User: My starting design is a 63-residue minibinder against methyltransferase type 11 from Cyanobacteriota.

Target: MEYEYQKKDAEYFQNVRQEMLDFIPFSSKTILDVGCGGGNFGKYLKEERNVEVWGVELDKDAASIAAQKLDKVICAAFTNSLDLPKSNFDCIVFNDVLEHMVDPYSALVYAKEILNKQGVVVASIPNVRYFDNIWNLLVKKNWEYSDWGILDKTHLRFFTKRSIISTFENLGYYVECIESINPLEKIHPRLVKRFNFLNIILLNKIEDMRYLQFAVVARPKN

Starting design: FVEDILDDDDPEADPFADFVIAIASHKIREIEASGDTSEEARKRLAFYREALPAFEDWRRRRQ

Here is the predicted structure of the unmutated complex.
């Protein structure tokens, strides 16, 4: 049960993640949205780019909704048992998905088989070093799962910027781009002055902790 | 200065101040022990020497 979590308000399930558009190459024409939810991101892509979007979604209700928006939706877990067309996709998107998988490594290996020659993986991945989380761990001495955020109870894998890069590279990807997104100023503005001061006092060694997530663009080495 | 960073009604303000005090205290001792008199070291030392008592004073008032 990788997606067992309390029913949340509509915003949680309808997060479009519009900031990820800029990481998808303009040349991409056929896109797979893994963990597509109700299809909002794929619909946004189709409106902005005139592309073909397929989705993979485990939840039946979300997949049914996504099927009304996307060109093709498969209601299943993303594994190599799906037998998706080889060398078919220009871009495979994992928006906030890899952390929910028991085996994101096999998923990324399989992704290489279904990407075309110049295709890329685009992913948004939570930052376990995010300031609020590390403060909670180190100072408040607490690590309690909840219904949202870094410690969402459905999260199974935790990443840093360094481990994202090494994970992709060890699986035969070249990381073309990794950028920090969703900064503290957007998510927890009350903490900004504290974070900025602490970062200064630590000689700017914790700047990576400002960001809730990383966006990564990676292509298979060949 | 400190009041721009910390809210009196935030329960996490006290642990934050304690953390800053610990870091600043350690850095002052480290720079002084190093004997480093460069301009960079001097600027860092001045910064920590301003921050430490400001956070200590804020913390003391709340006890």
């Amino acid at each position: 049960m990788e997606y067992e979590y309390q029913k949340k308000d509509a915003e949680y399930f309808q997060n479009v993640r519009q900031e990820m558009l800029d990481f998808i190459p303009f040349s991409s024409k056929t896109i797979l949205d893994v963990g597509c939810g109700g299809g909002n991101f794929g619909k946004y892509l189709k409106e902005e780019r005139n592309v073909e979007v397929w989705g993979v979604e485990l939840d039946k209700d979300a997949a049914s909704i996504a099927a009304q928006k996307l060109d093709k939706v498969i209601c299943a877990a993303f594994t190599n048992s799906l037998d998706l067309p080889k060398s078919n996709f220009d871009c495979i998107v994992f928006n906030d998905v890899l952390e929910h998988m028991v085996d994101p490594y096999s998923a990324l290996v399989y992704a290489k088989e279904i990407l075309n020659k110049q295709g890329v993986v685009v992913a948004s991945i939570p930052n376990v070093r995010y300031f609020d989380n590390i403060w909670n761990l180190l100072v408040k001495k607490n690590w309690e799962y909840s219904d949202w955020g870094i410690l969402d109870k459905t999260h199974l894998r935790f990443f840093t910027k360094r481990s994202i890069i090494s994970t992709f590279e060890n699986l035969g990807y070249y990381v073309e781009c990794i950028e920090s997104i969703n900064p503290l100023e957007k998510i927890h503005p009350r903490l900004v002055k504290r974070f900025n001061f602490l970062n200064i006092i630590l000689l700017n060694k914790i700047e990576d902790m400002r960001y809730l997530q990383f966006a990564v663009v990676a292509r298979p080495k060949n | 200065f400190v009041e721009d960073i910390l809210d009196d009604d935030d329960p996490e303000a006290d642990p934050f101040a304690d953390f800053v005090i610990a870091i600043a205290s350690h850095k002052i001792r480290e720079i002084e022990a190093s004997g480093d008199t460069s301009e960079e070291a001097r600027k860092r030392l001045a910064f920590y020497r301003e921050a430490l008592p400001a956070f200590e004073d804020w913390r003391r008032r709340r006890q």

How does it sit on the target?

Expert: Two binder helices cover a largely hydrophobic patch. The binder's Phe16 and Phe19 lie against the target's Trp135, while Val20, Phe47 and Phe55 gather around target Phe197. Binder Tyr48 hydrogen-bonds to the backbone of target Ile201, and acidic binder residues pair with the target's Lys140, Arg190 and Arg194. Every structure and outcome here comes from computed predictions, not from measurement.

User: What does the first step, Phe16Tyr in the binder, do?

Expert: It is predicted to strengthen binding greatly and becomes the running best, on which the next step builds. The ring, in the first helix, still rests against the target's Trp135 and Arg194, and the added hydroxyl hydrogen-bonds to the Arg194 backbone. That probably anchors the ring without sacrificing its packing.

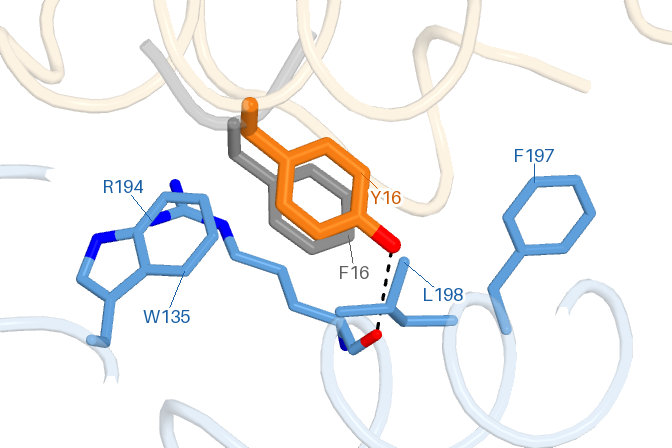
Phe16Tyr, with the old side chain gray, the new one orange, and target Trp135, Arg194, Phe197 and Leu198 blue. Throughout, dashed lines are the polar contacts of just the one model drawn; the text follows the consensus of the predictions, so the two can differ.

User: What about Asp4Met with Val20Leu?

Expert: The pair scores far below the running best and is dropped. Asp4, in the opening loop, grazes target Lys193, and Val20, in the first helix, meets target Phe197. The variant cannot be placed reliably, so its contacts offer no explanation.

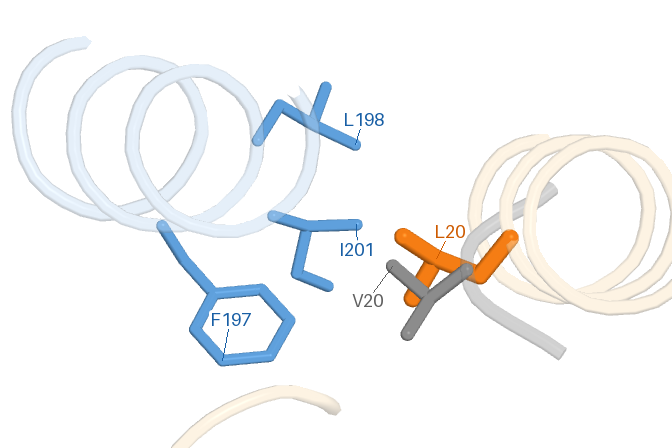
Val20Leu beside target Phe197, Leu198 and Ile201.

User: And Ala13Ser with Lys27Leu?

Expert: These first-helix changes are expected to help, and both carry forward. Neither old residue has a steady target contact, whereas Ser13 hydrogen-bonds to target Arg194 and Leu27 brushes target Ile201. Elsewhere in the binder, Tyr16 and Phe19 gain packing while Leu6 and Ile23 lose it. The new bond is a plausible contributor, but neither change is tested alone.

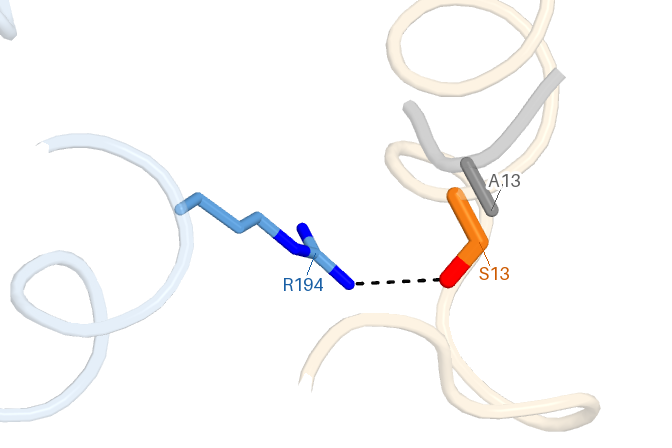
Ala13Ser beside target Arg194.

User: How does Tyr48Phe fare?

Expert: It is predicted to weaken binding, so Tyr48 stays. The ring, in the second helix, still touches target Ile201 but can no longer hydrogen-bond to its backbone. The hydroxyl therefore seems to supply something that packing alone does not.

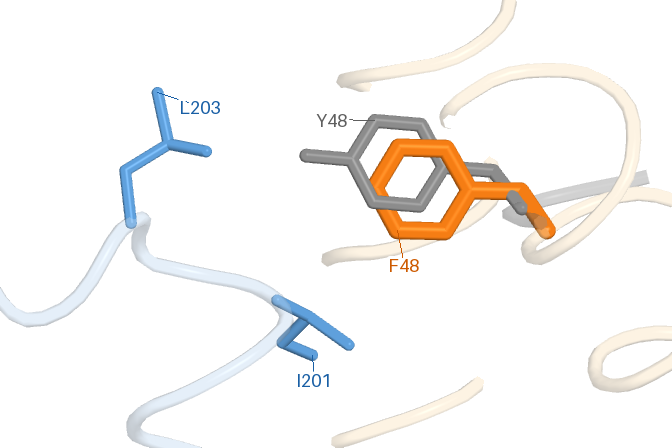
Tyr48Phe beside target Ile201 and Leu203.

User: What if Asp4Trp comes with Tyr16Ile?

Expert: That variant is predicted to bind far worse and is set aside. It replaces both the light contact with target Lys193 and the tyrosine nestled among target Trp135, Arg194 and Leu198, and no dependable arrangement emerges. Isoleucine has neither ring nor hydroxyl, though the bulky tryptophan may share the blame.

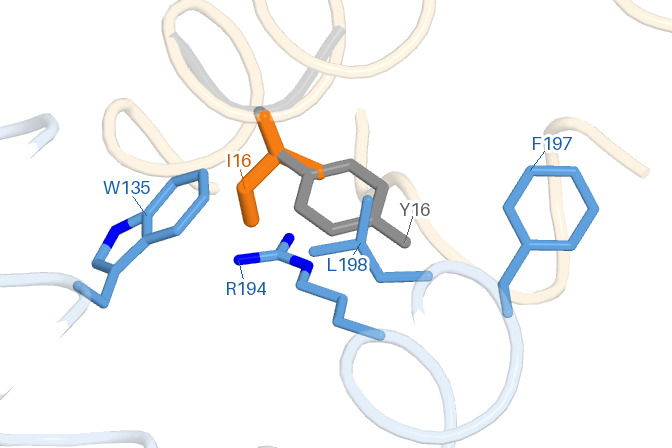
Tyr16Ile, laid onto the earlier design's pose, with target Trp135, Arg194, Phe197 and Leu198.

User: And Tyr16Met by itself?

Expert: It is expected to hurt badly, and Tyr16 stays. This change alone leaves the binder's placement uncertain. A flexible hydrophobic chain apparently cannot replace a flat ring that lies against target Trp135 and holds a hydroxyl toward the Arg194 backbone.

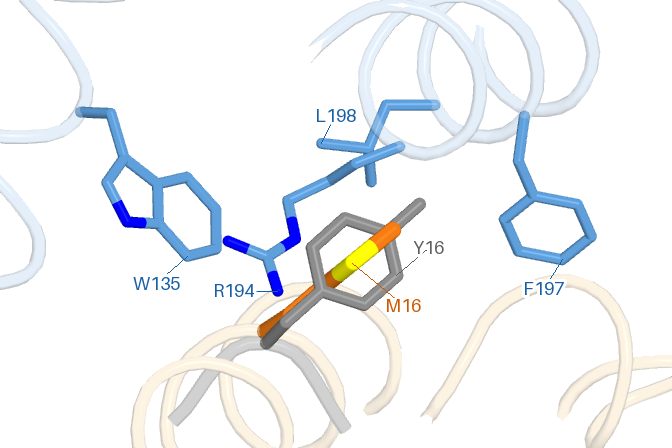
Tyr16Met among target Trp135, Arg194, Phe197 and Leu198.

User: What does Pro15Trp do?

Expert: It is predicted to be harmful and is not kept. Pro15, early in the first helix, only skims the target's Trp135 and Val139. Tryptophan presses against Val139, but binder Phe19 loses contact with both. The large ring may displace its neighbour, a cost that new contacts from binder Glu12 do not seem to repay.

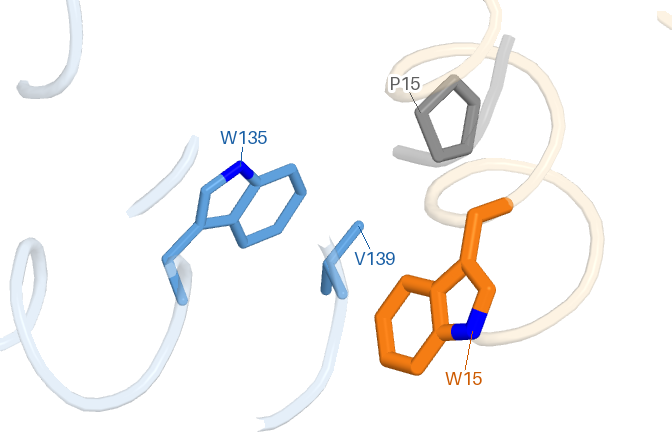
Pro15Trp beside target Trp135 and Val139.

User: How about Tyr16Phe with Arg44Lys?

Expert: Together they score far below the running best, which stands. Phe16 preserves the ring's packing but loses the bond to the target's Arg194 backbone. Lys44, in the second helix, touches target Leu203 as arginine does. The first step points to the missing hydroxyl, although a cost from lysine cannot be excluded.

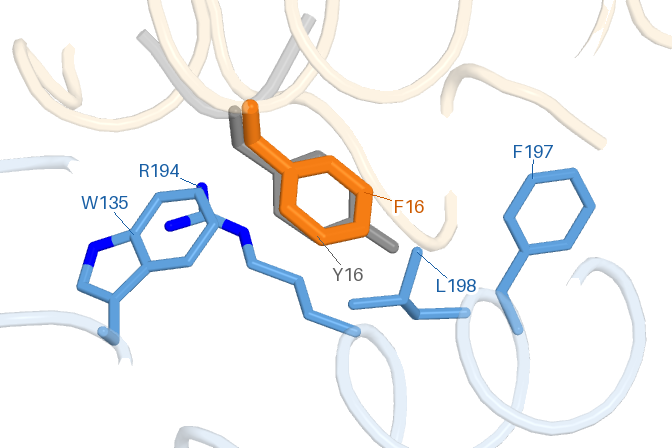
Tyr16Phe among target Trp135, Arg194, Phe197 and Leu198.

User: And Ile5Arg with Arg44Leu?

Expert: This step is predicted to weaken binding sharply and is dropped. Loop residue 5 keeps its backbone hydrogen bond to target Arg194 and its packing with Arg194 and Phe197, and Leu44 still meets target Leu203. The contacts do not explain the loss. One possibility is repulsion between the new arginine and the target's Arg194.

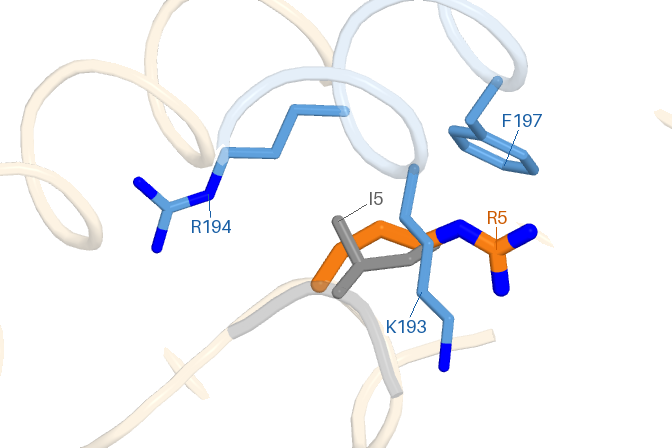
Ile5Arg beside target Lys193, Arg194 and Phe197.

User: What happens with Tyr16Asp and Phe55Ile?

Expert: They are predicted to be very harmful, and neither is kept. Both remove aromatic rings, one from beside target Trp135 and the other, in the second helix, from target Phe197. The resulting pose is unreliable. A charge probably suits the hydrophobic surroundings of position 16 poorly, but the two effects cannot be separated.

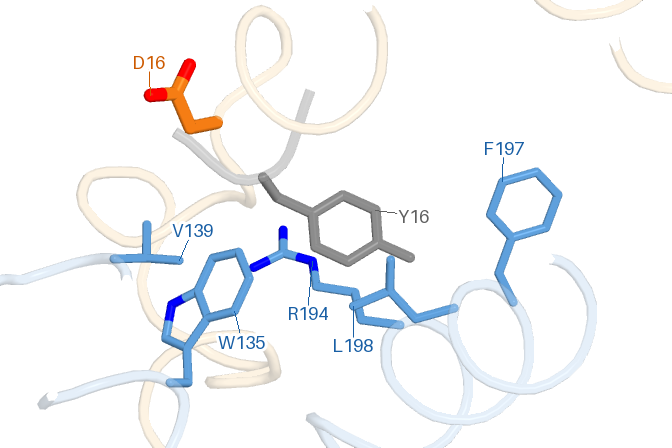
Tyr16Asp, laid onto the earlier design's pose, with target Trp135, Val139, Arg194, Phe197 and Leu198.

User: What about Pro15Trp with Phe55Tyr?

Expert: The combination is predicted to bind far worse, so the running best holds. Tyr55 keeps the contact with target Phe197. Trp15 leans on target Trp135 and Val139, and binder Phe19 again loses both. The drop exceeds that of Pro15Trp alone, suggesting that a hydroxyl at 55 adds a cost in this setting.

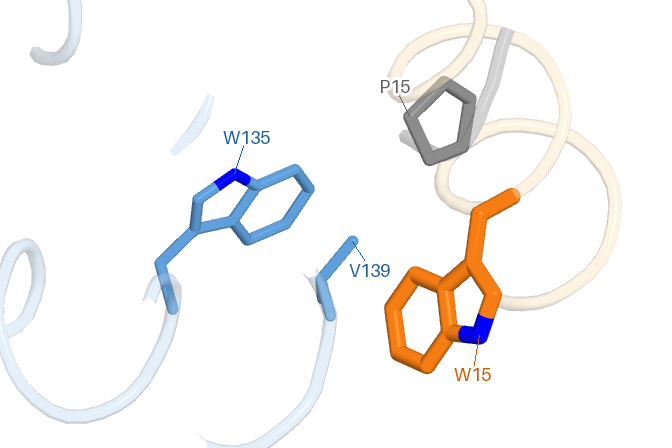
Pro15Trp with target Trp135 and Val139.

User: And Phe19Leu with Ala24Leu?

Expert: This pair scores above the running best and replaces it. In the first helix, Leu19 keeps target Leu198 but gives up Trp135 and Val139, while Leu24 reaches target Ile201, where alanine has no steady contact. Binder Pro15 also settles against target Val139, and binder Ile23 against Ile201. Fuller hydrophobic coverage of Ile201 may explain the gain, but the credit belongs to the pair.

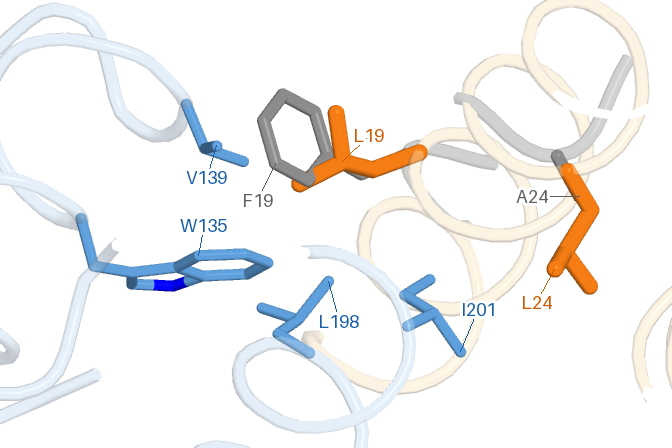
Phe19Leu and Ala24Leu with target Trp135, Val139, Leu198 and Ile201.

User: How do Tyr16Val and Val20Phe fare?

Expert: They are expected to hurt greatly and are discarded. The variant has no trustworthy pose, so any reason is tentative. Valine cannot make tyrosine's hydrogen bond to target Arg194, and phenylalanine may be too large for the space beside target Phe197.

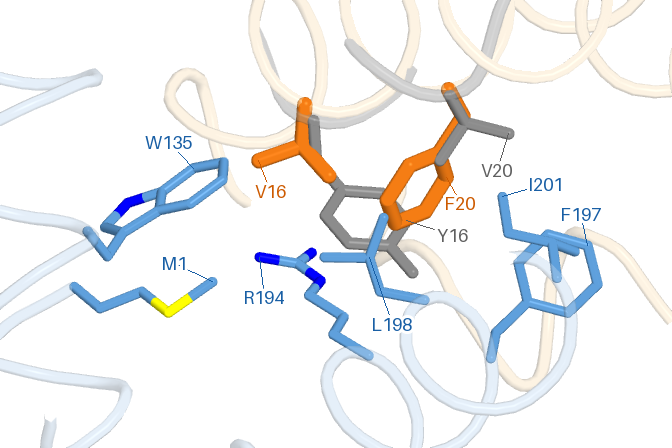
Tyr16Val and Val20Phe, laid onto the earlier design's pose, with target Trp135, Arg194, Phe197, Leu198 and Ile201.

User: What does Arg44Glu do?

Expert: It is predicted to weaken binding severely, so Arg44 stays. Glutamate loses the contact with target Leu203, and binder Tyr48 loses both its packing and its hydrogen bond at target Ile201. The shorter, oppositely charged side chain appears to unsettle this edge of the interface.

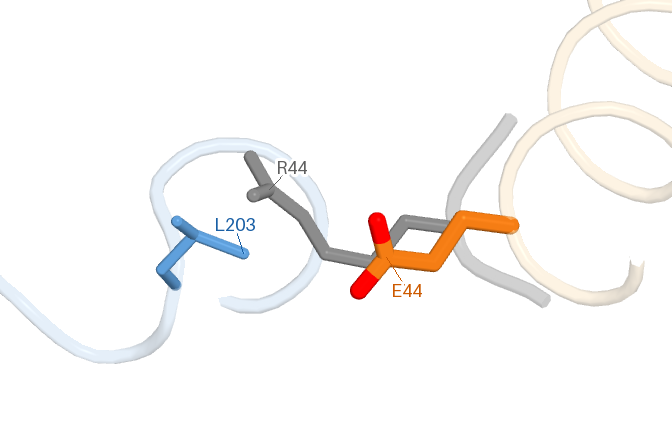
Arg44Glu beside target Leu203.

User: And Asp4Glu?

Expert: It is predicted to be harmless, but brings no gain and is not adopted. Either acid just brushes target Lys193, so extra length with the same charge seems to matter little.

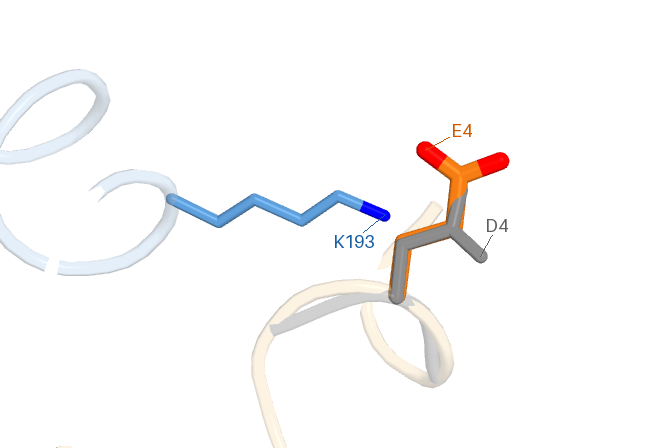
Asp4Glu beside target Lys193.

User: What about Leu19Val?

Expert: It scores about level with the running best, which keeps Leu19. Valine touches target Trp135 instead of Leu198, and binder Pro15 loses its contact with target Val139. These shifts in hydrophobic packing may roughly cancel.

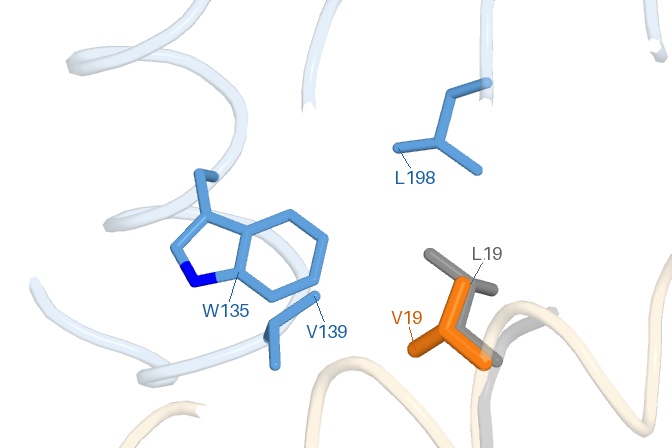
Leu19Val among target Trp135, Val139 and Leu198.

User: How does Phe47Tyr do?

Expert: It is expected neither to help nor to hurt, and Phe47 remains. Either ring, in the second helix, lies against the target's Phe197 and Ile200. The hydroxyl finds no hydrogen-bond partner on the target, which may be why it adds nothing.

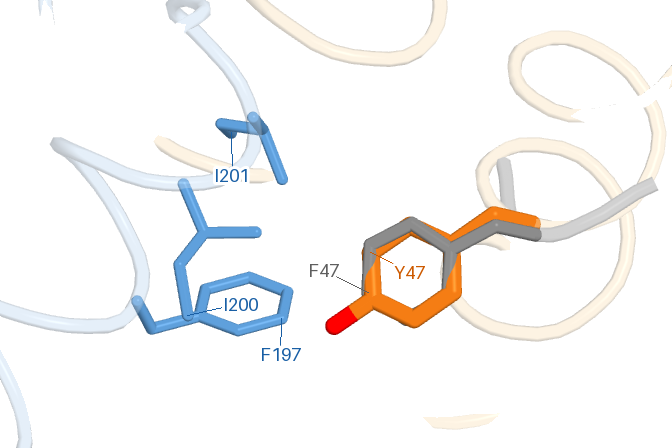
Phe47Tyr beside target Phe197, Ile200 and Ile201.

User: And Val20Leu with Leu24Glu?

Expert: That variant is predicted to bind far worse and is dropped. Leu20 still meets target Phe197, but Glu24 only grazes Phe197 and Ile201, and the binder's Ile5 and Ser13 lose their hydrogen bonds to target Arg194. A charge beside a hydrophobic surface, extra bulk at 20, or both could be responsible.

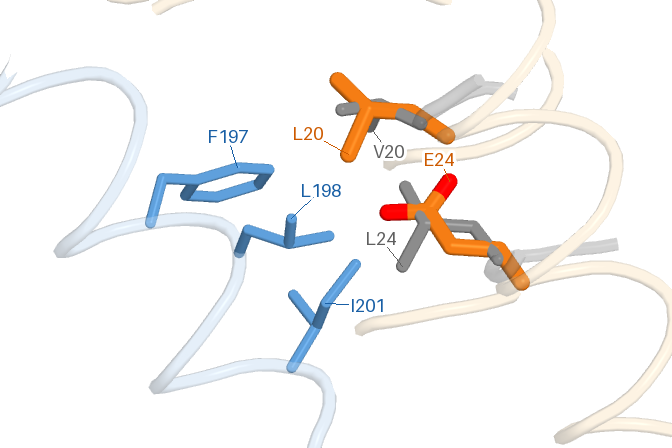
Val20Leu and Leu24Glu with target Phe197, Leu198 and Ile201.

User: Which design is best overall?

Expert: The one carrying Ala13Ser, Phe16Tyr, Phe19Leu, Ala24Leu and Lys27Leu. It is predicted to bind far better than the start, with a confidently modelled interface.

Final design: FVEDILDDDDPESDPYADLVIAILSHLIREIEASGDTSEEARKRLAFYREALPAFEDWRRRRQ

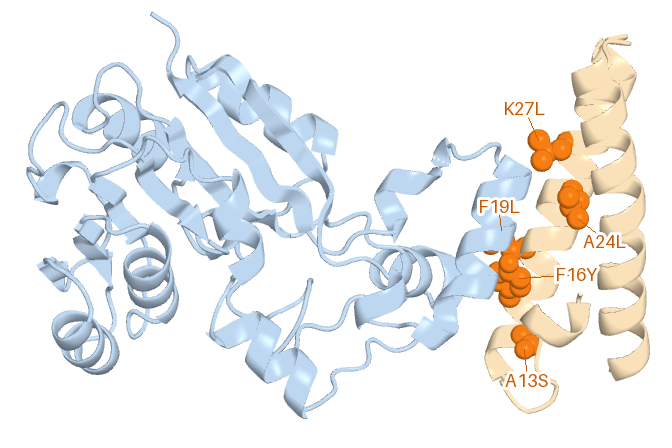
The whole final complex, with the target pale blue, the binder pale orange, and side chains that differ from the start as orange spheres.

User: So what does this target want from a binder?

Expert: The predictions favor hydrophobic packing secured by hydrogen bonds to the target's backbone. The clearest cases are the binder's tyrosines at 16 and 48, which bond to target Arg194 and Ile201 and each score above phenylalanine. The binder's Ile5 backbone, Asp10 and Ser13 also engage Arg194, and its Glu12 pairs with target Lys140.

Around target Phe197, the favored design has Ile5, a compact Val20 and rings at 47 and 55. Its Ile23 and Leu24 cover target Ile201, and its long Arg44 reaches target Leu203. Binder positions 4, 19 and 47 tolerate conservative changes.

The predictions argue against replacing either tyrosine, or placing tryptophan at 15 or glutamate at 44. Larger residues at 20, arginine at 5, glutamate at 24 and replacements for Phe55 also look unfavorable, though that evidence comes only from paired changes.